Side-chain swaps in a nanobody designed against CutA

Target, the bacterial divalent-cation tolerance protein CutA: MSNNTDQLVEEGVLLVLVTCPMDQSEGIASSLLESKLAVCINIIPRVKSFYRWQGKVQQDNESLMLIKCSSDNYRALEESILDMHPYELPEIITVSVSGGLSDYLNWVLHPDKNKSE

Starting nanobody: AVQLQASGGGFVQPGGSLRLSCAASGFTVSDYSMGWFRQAPGKEREFVSAIFAIRDRTYYADSVKGRFTISRDNSKNTVYLQMNSLRAEDTATYYCARFSSDGRPNREIPENVAVWGQGTQVTVSS

Backbone model:
Amino acid sequence: MSNNTDQLVEEGVLLVLVTCPMDQSEGIASSLLESKLAVCINIIPRVKSFYRWQGKVQQDNESLMLIKCSSDNYRALEESILDMHPYELPEIITVSVSGGLSDYLNWVLHPDKNKSE
Amino acid sequence: AVQLQASGGGFVQPGGSLRLSCAASGFTVSDYSMGWFRQAPGKEREFVSAIFAIRDRTYYADSVKGRFTISRDNSKNTVYLQMNSLRAEDTATYYCARFSSDGRPNREIPENVAVWGQGTQVTVSS
């Protein structure tokens, strides 16, 4: 009983959160879209970041990227971000999208369907 | 004292290869993120490549990706830059760098370098 639903929910939409320098966020976003690893990316500029690094509390202004992709693409997406990201330990974390407008989620999973524009 | 000794520069024809070495003394290279920058006459010093202390992750400027390879040999306390398919625009003085450990995350910025080596000249000419 318990294992049947696990295999039915293998594919889904992820929200991937990435912080980066403000002057590099658009380049990273464009590259991910051009390589078709992500479908839609929002950029929130001037996010104030507080973090501990090597024993000190640091503060920076960064961009936060909200990346929508299929779970199947995530590992390739992560590798592509690492190739472009200037930070030694970049913040890359994911959240599973539990629901939403079905047509939008289907578009994220199958973006090549019906590109009439 | 902390020192970085860069070597291996020289003259090479387009399409050729060179390997730069950066021998470190006074610290262990595997404990730090290390990198290479270059500066052509009349231009700003620009980032070339880094090897990060975390998992030896490598990172390259777009202009050299696929042609250059950074590595380190911890037994020799040395960082290398293998430069293949060299072009005229690669002509520059190349500087080995140890990055600051104080938490500036962006390794492309020269101001985040804590220790510079002296330069070694690379000239690519037909």

The site centres on target Leu82 to Glu91, a helix end and the following loop, and includes nearby strands carrying target Tyr51, Trp53 and Glu62. Numbering is sequential along each chain, not an antibody scheme. All structures and outcomes are computed, not measured. Each variant is compared with the baseline, the best design so far, and its swaps are kept only where stated.

1. Problem: Binder Ser33 hydrogen-bonds to target Glu88, and binder Asp102 grazes target Trp53, Gln54 and Lys56. Is the nanobody improved by glutamate in place of Ser33 and tyrosine in place of Asp102? Solution: It appears not; predicted binding worsens. No reliable pose emerges. Repulsion from target Glu88 is plausible, but either swap could be responsible.

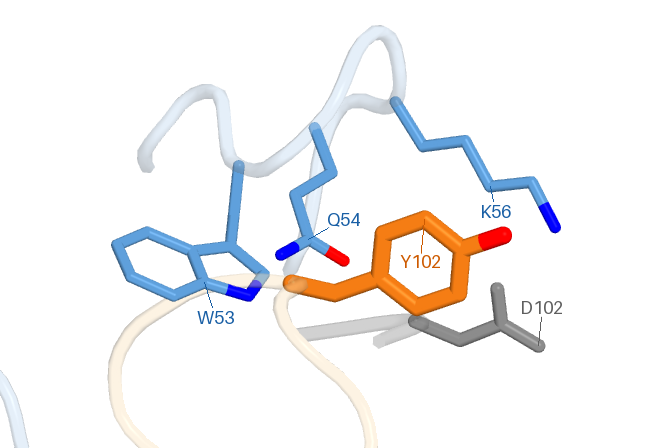
Tyrosine (orange) in place of Asp102 (gray), overlaid on the earlier pose beside target Trp53, Gln54 and Lys56 (blue). Dashes in these pictures mark polar contacts in a single prediction; only those that persist from model to model count as bonds in the text.

2. Problem: In CDR2, binder Phe52 rests against target Tyr87 and Glu88, while binder Tyr59 covers target Asp83 to Pro86. Do leucine in place of Phe52 and glutamate in place of Tyr59 weaken binding? Solution: Yes, they are predicted to. The pose is uncertain, though losing one or both aromatic rings may cost packing.

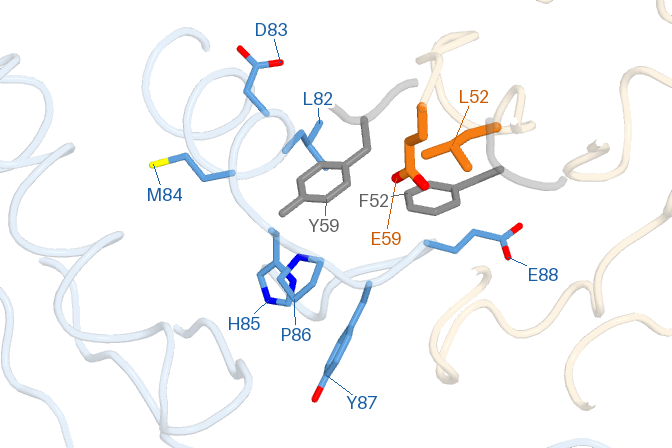
Glutamate in place of Tyr59 and leucine in place of Phe52, beside target Leu82 to Glu88.

3. Problem: In CDR3, binder Pro105 brushes target Tyr51 and Pro86 to Glu88. Does serine in place of Pro105 reduce affinity? Solution: No, predicted affinity rises greatly, making this the baseline. Serine makes little contact, but binder Asp102 now hydrogen-bonds to target Tyr51 and lies against it and Trp53. Binder Tyr59 loses its bond to target Met84. Removing proline's rigid ring probably lets the loop settle differently.

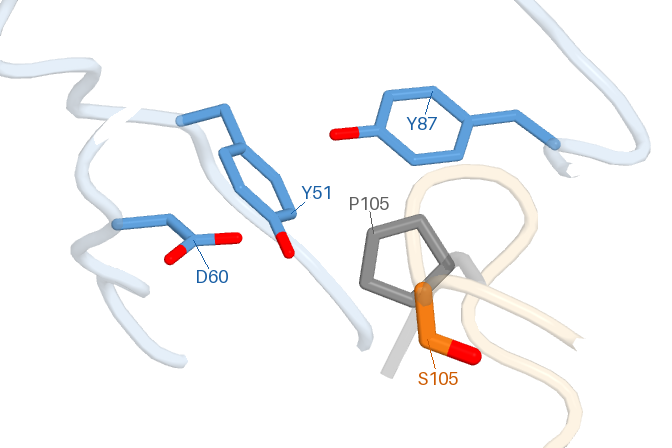
Serine in place of Pro105, with target Tyr51, Asp60 and Tyr87.

4. Problem: Binder Arg104 leans on target Tyr51 and forms salt bridges with target Glu62 and Glu91. Does tyrosine in place of Arg104 favour or disfavour binding? Solution: It disfavours predicted binding. Tyrosine only grazes target Leu89, and binder Asp102 loses target Tyr51. The two target acids probably need a positive partner.

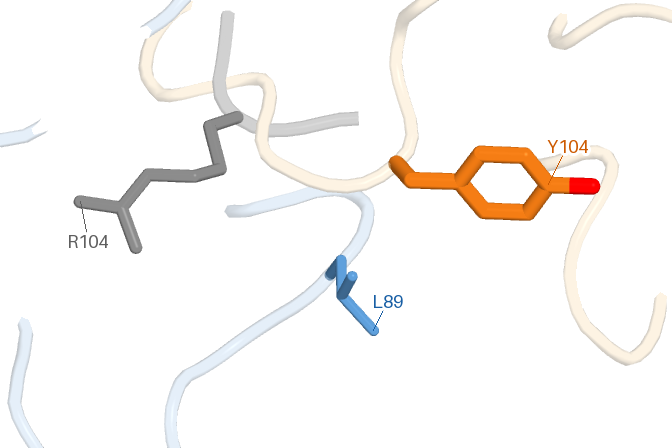
Tyrosine in place of Arg104 near target Leu89, with the old binder overlaid on the new pose.

5. Problem: The backbone of binder Ala53 hydrogen-bonds to target Glu88. Does arginine in place of Ala53 improve binding? Solution: No, the prediction is roughly neutral. Arginine gains a salt bridge with target Glu88, but binder Ile54 and Arg57 lose hydrogen bonds to that residue, perhaps cancelling the gain.

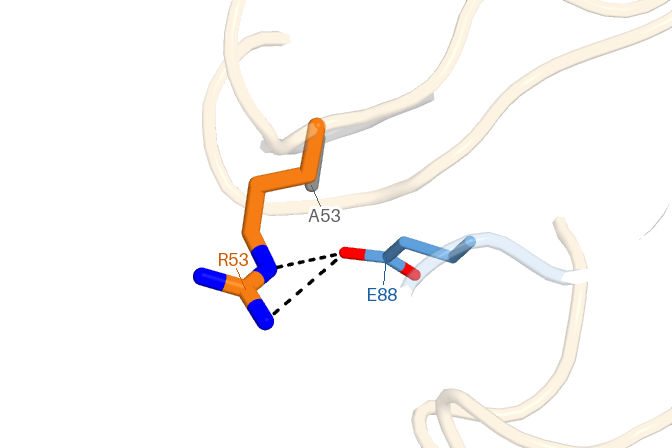
Arginine in place of Ala53, with target Glu88.

6. Problem: Binder Tyr59 lies across target Met84, His85 and Pro86. Is the nanobody improved by asparagine in place of Tyr59? Solution: It appears not; modelled binding worsens. Asparagine hydrogen-bonds to the backbone of target His85, which seems a poor trade for a broad ring's packing.

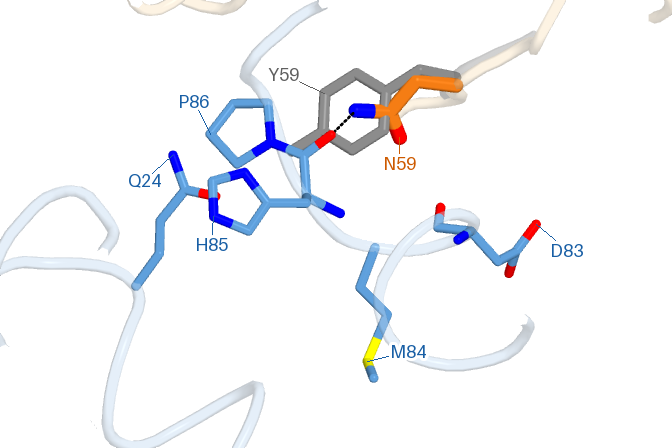
Asparagine in place of Tyr59, with target Gln24 and Asp83 to Pro86.

7. Problem: Binder Ala53 bonds to target Glu88, and binder Arg104 pairs with target Glu62 and Glu91. Do histidine in place of Ala53 and leucine in place of Arg104 weaken binding? Solution: Yes, in the prediction. Histidine hardly reaches target Glu88, while leucine meets target Tyr51 and Trp53. The lost salt bridges are a likely cause, though neither swap is isolated.

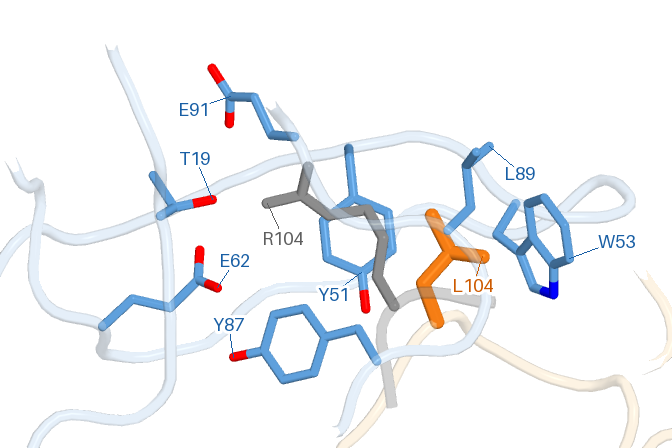
Leucine in place of Arg104, with target Tyr51, Trp53, Glu62 and Glu91.

8. Problem: Binder Ile54 sits against target Glu88 and Leu89, and binder Ser101 hydrogen-bonds to target Gln54. Do arginine in place of Ile54 and proline in place of Ser101 reduce affinity? Solution: No, computed affinity seems steady. Arginine finds no lasting contact, while proline's backbone hydrogen-bonds to target Trp53. A loss and a gain may balance.

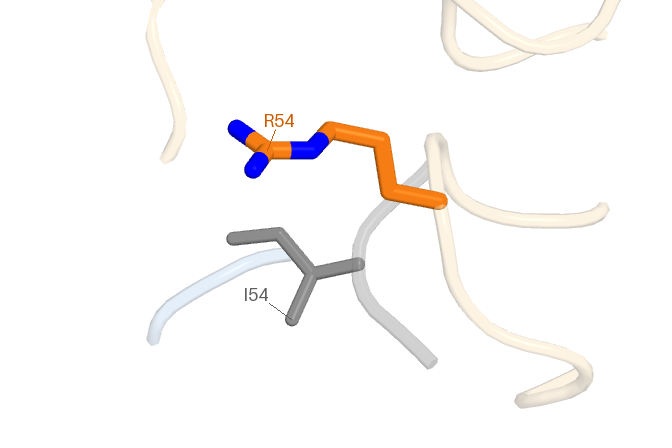
Arginine in place of Ile54, with the old binder overlaid on the new pose and no target residue close enough to draw.

9. Problem: Binder Ile54 touches target Glu88 and Leu89, also bonding to Glu88 through its backbone. Does arginine in place of Ile54 alone favour or disfavour binding? Solution: It disfavours predicted binding. Arginine keeps that bond and the Leu89 contact, but target Glu88 loses this packing and its bond to binder Ala53. The previous variant's proline therefore probably offsets a cost.

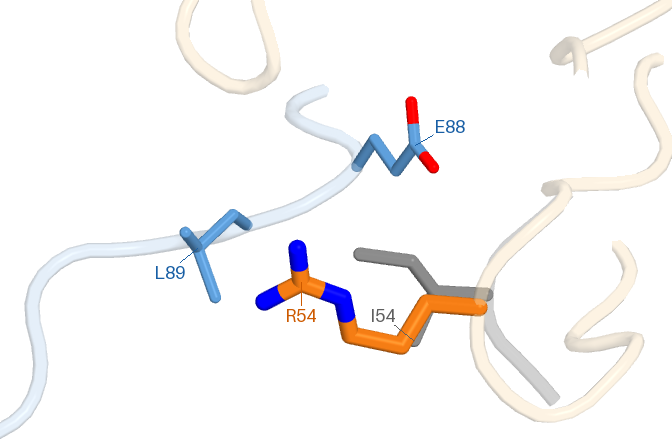
Arginine in place of Ile54, with target Glu88 and Leu89.

10. Problem: Binder Asp102 contacts target Tyr51 and Trp53, and binder Gly103 bonds backbone to backbone with target Glu88 and Leu89. Do asparagine in place of Asp102 and lysine in place of Gly103 improve binding? Solution: Yes, predicted binding improves, and both join the baseline. Those contacts persist, and lysine adds packing against target Trp53, Glu88 and Leu89. That may help, but neither swap can be credited alone.

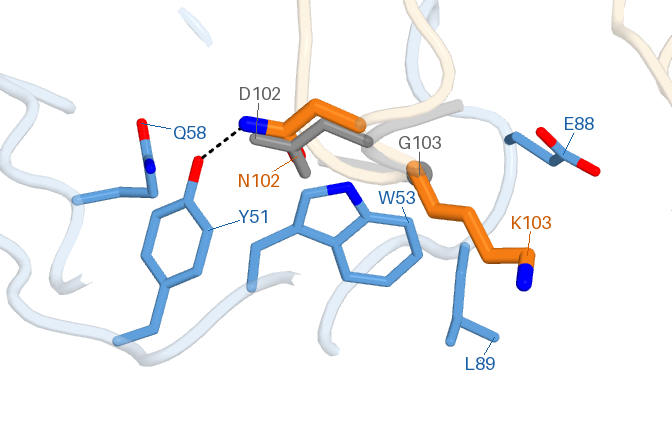
Lysine in place of Gly103 and asparagine in place of Asp102, with target Tyr51, Trp53, Glu88 and Leu89.

11. Problem: Binder Phe52 presses against target Tyr87 and Glu88, and binder Ala53 bonds to the latter. Is the nanobody improved by lysine in place of Phe52 and histidine in place of Ala53? Solution: It appears not; predicted binding worsens sharply. Histidine hydrogen-bonds to target Glu88, but lysine merely skims the loop. Lost aromatic packing is a plausible cause, though histidine may contribute.

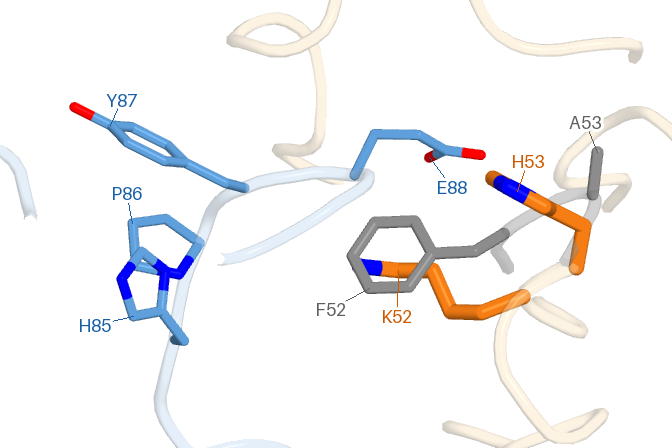
Lysine in place of Phe52 and histidine in place of Ala53, with target His85 to Glu88.

12. Problem: Binder Ser101 hydrogen-bonds to target Gln54 and, through its backbone, Trp53. Does phenylalanine in place of Ser101 weaken binding? Solution: Yes, it is predicted to. The ring rests on target Trp53, but both bonds disappear. Since proline seems tolerated here, bulk may be the trouble.

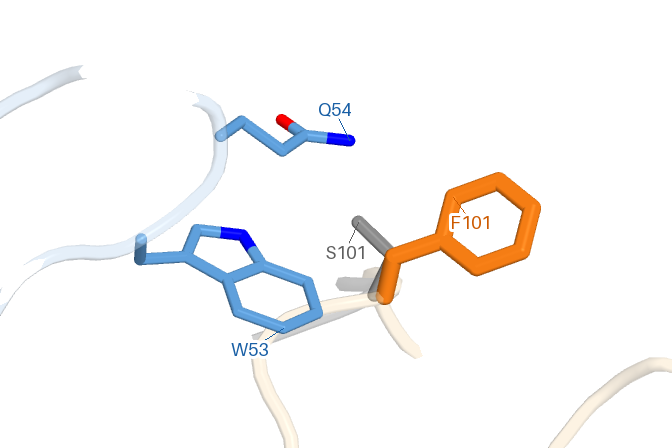
Phenylalanine in place of Ser101, with target Trp53 and Gln54.

13. Problem: Binder Arg107 forms a salt bridge with target Glu88 and a backbone hydrogen bond with target Pro86. Does valine in place of Arg107 reduce affinity? Solution: No, computed affinity increases, and valine joins the baseline. It keeps the backbone bond and nestles against target Pro86, while binder Arg57 gains a bond to target His85. Compact nonpolar packing may be worth more here than the salt bridge.

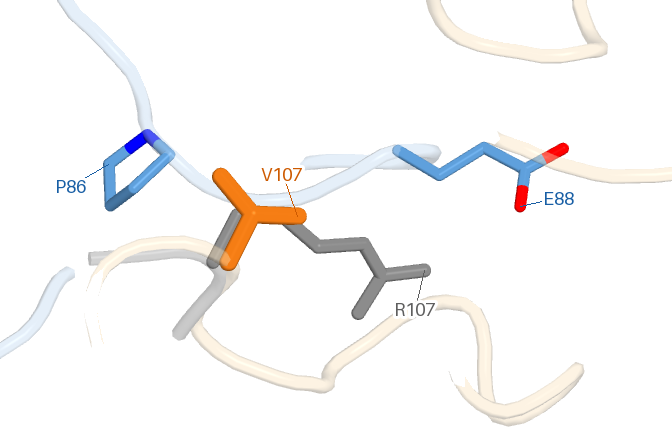
Valine in place of Arg107, with target Pro86 and Glu88.

14. Problem: Binder Asn102 hydrogen-bonds to target Tyr51 and lies against it and Trp53. Does serine in place of Asn102 favour or disfavour binding? Solution: It disfavours modelled binding. Serine retains only target Trp53, probably being too short to reach Tyr51.

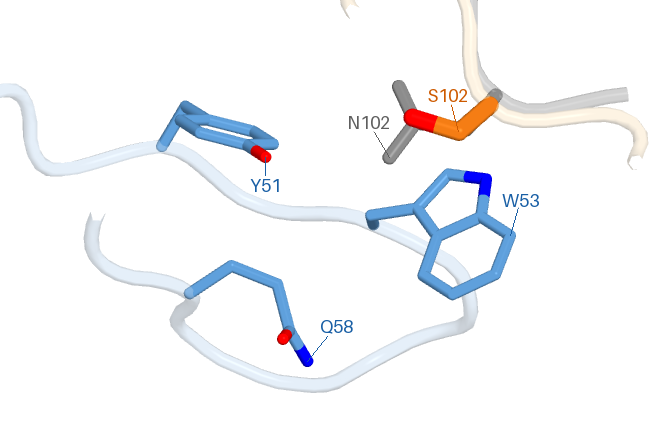
Serine in place of Asn102, with target Tyr51, Trp53 and Gln58.

15. Problem: Binder Glu108 hydrogen-bonds to target Gln24. Does aspartate in place of Glu108 improve binding? Solution: No, the predicted effect is roughly neutral. The shorter acid keeps the bond, so either length seems adequate.

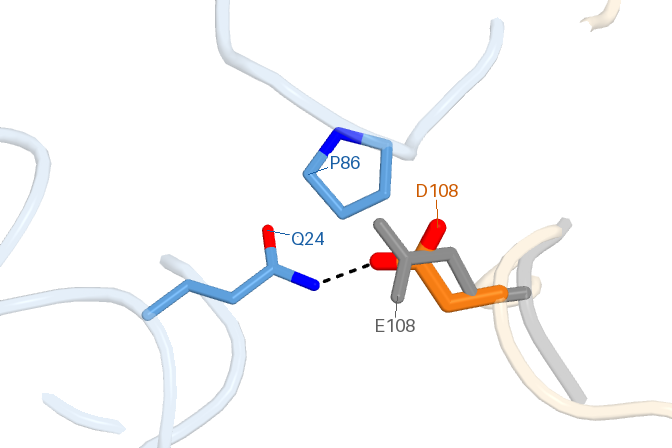
Aspartate in place of Glu108, with target Gln24 and Pro86.

16. Problem: Binder Lys103 lies along target Glu88 and Leu89, pairing with their backbone. Is the nanobody improved by methionine in place of Lys103? Solution: It appears not; predicted binding hardly changes. Methionine makes the same contacts, suggesting that the positive charge is dispensable.

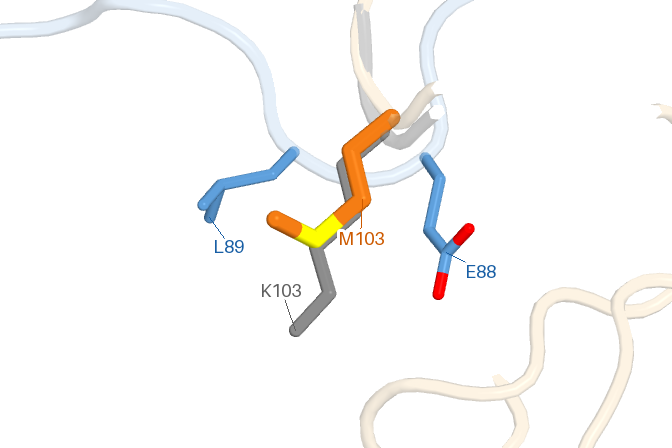
Methionine in place of Lys103, with target Glu88 and Leu89.

17. Problem: Binder Arg104 touches target Tyr51 and Tyr87 and bridges target Glu62 and Glu91. Does proline in place of Arg104 weaken binding? Solution: Yes, predicted binding falls steeply. Proline only brushes target Tyr87 and Leu89. Binder Asn102 loses target Tyr51, and binder Lys103 loses its backbone bond to target Glu88. Besides removing the charge, proline probably distorts the loop.

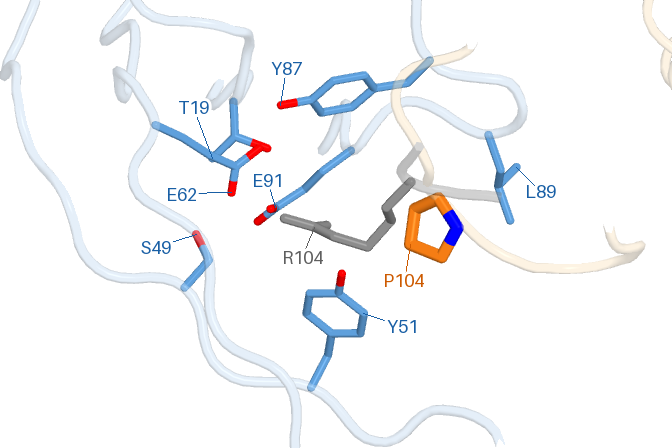
Proline in place of Arg104, with target Tyr51, Glu62, Tyr87, Leu89 and Glu91.

18. Problem: Binder Ser100 makes only glancing contact with target Trp53. Does glutamine in place of Ser100 reduce affinity? Solution: No, predicted affinity seems steady. Glutamine finds no stable partner, so this position probably contributes little directly.

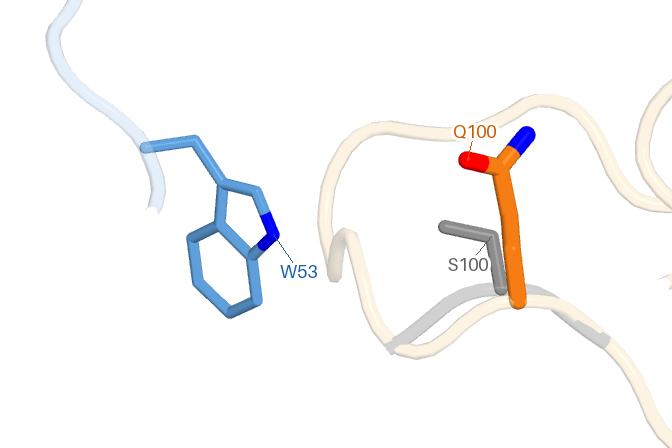
Glutamine in place of Ser100, with target Trp53.

The best design carries Asn102, Lys103, Ser105 and Val107. Its modelled interface is confident, and it is predicted to bind far better than the start.

Final nanobody: AVQLQASGGGFVQPGGSLRLSCAASGFTVSDYSMGWFRQAPGKEREFVSAIFAIRDRTYYADSVKGRFTISRDNSKNTVYLQMNSLRAEDTATYYCARFSSNKRSNVEIPENVAVWGQGTQVTVSS

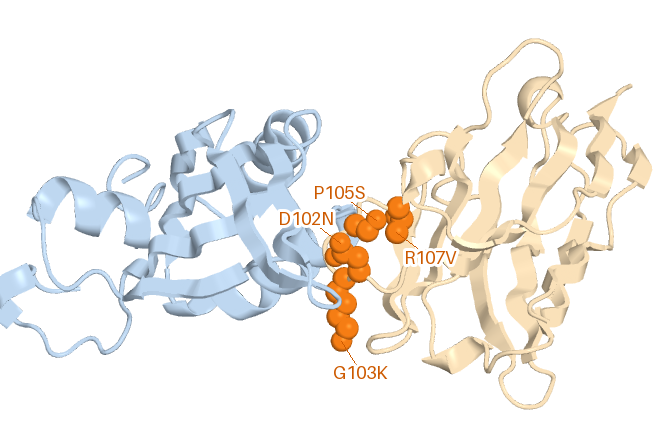
The final complex, with the target pale blue, the binder pale orange and the changed side chains as orange spheres.

The predictions favour a binder that holds the target's His85 to Glu91 loop with both CDR2 and CDR3. In CDR2, they favour aromatic rings at 52 and 59 and isoleucine at 54. In CDR3, they favour arginine at 104 for target Glu62 and Glu91, a polar side chain at 102 long enough to reach target Tyr51, and lysine or methionine at 103 with its backbone paired to the target's. Serine is preferred to proline at binder 105, and valine to arginine at 107.

The predictions argue against removing the charge at binder 104, especially with proline, trading the CDR2 rings for polar groups, adding bulk at 101 or shortening 102. A salt bridge to target Glu88 is no guarantee of better computed binding.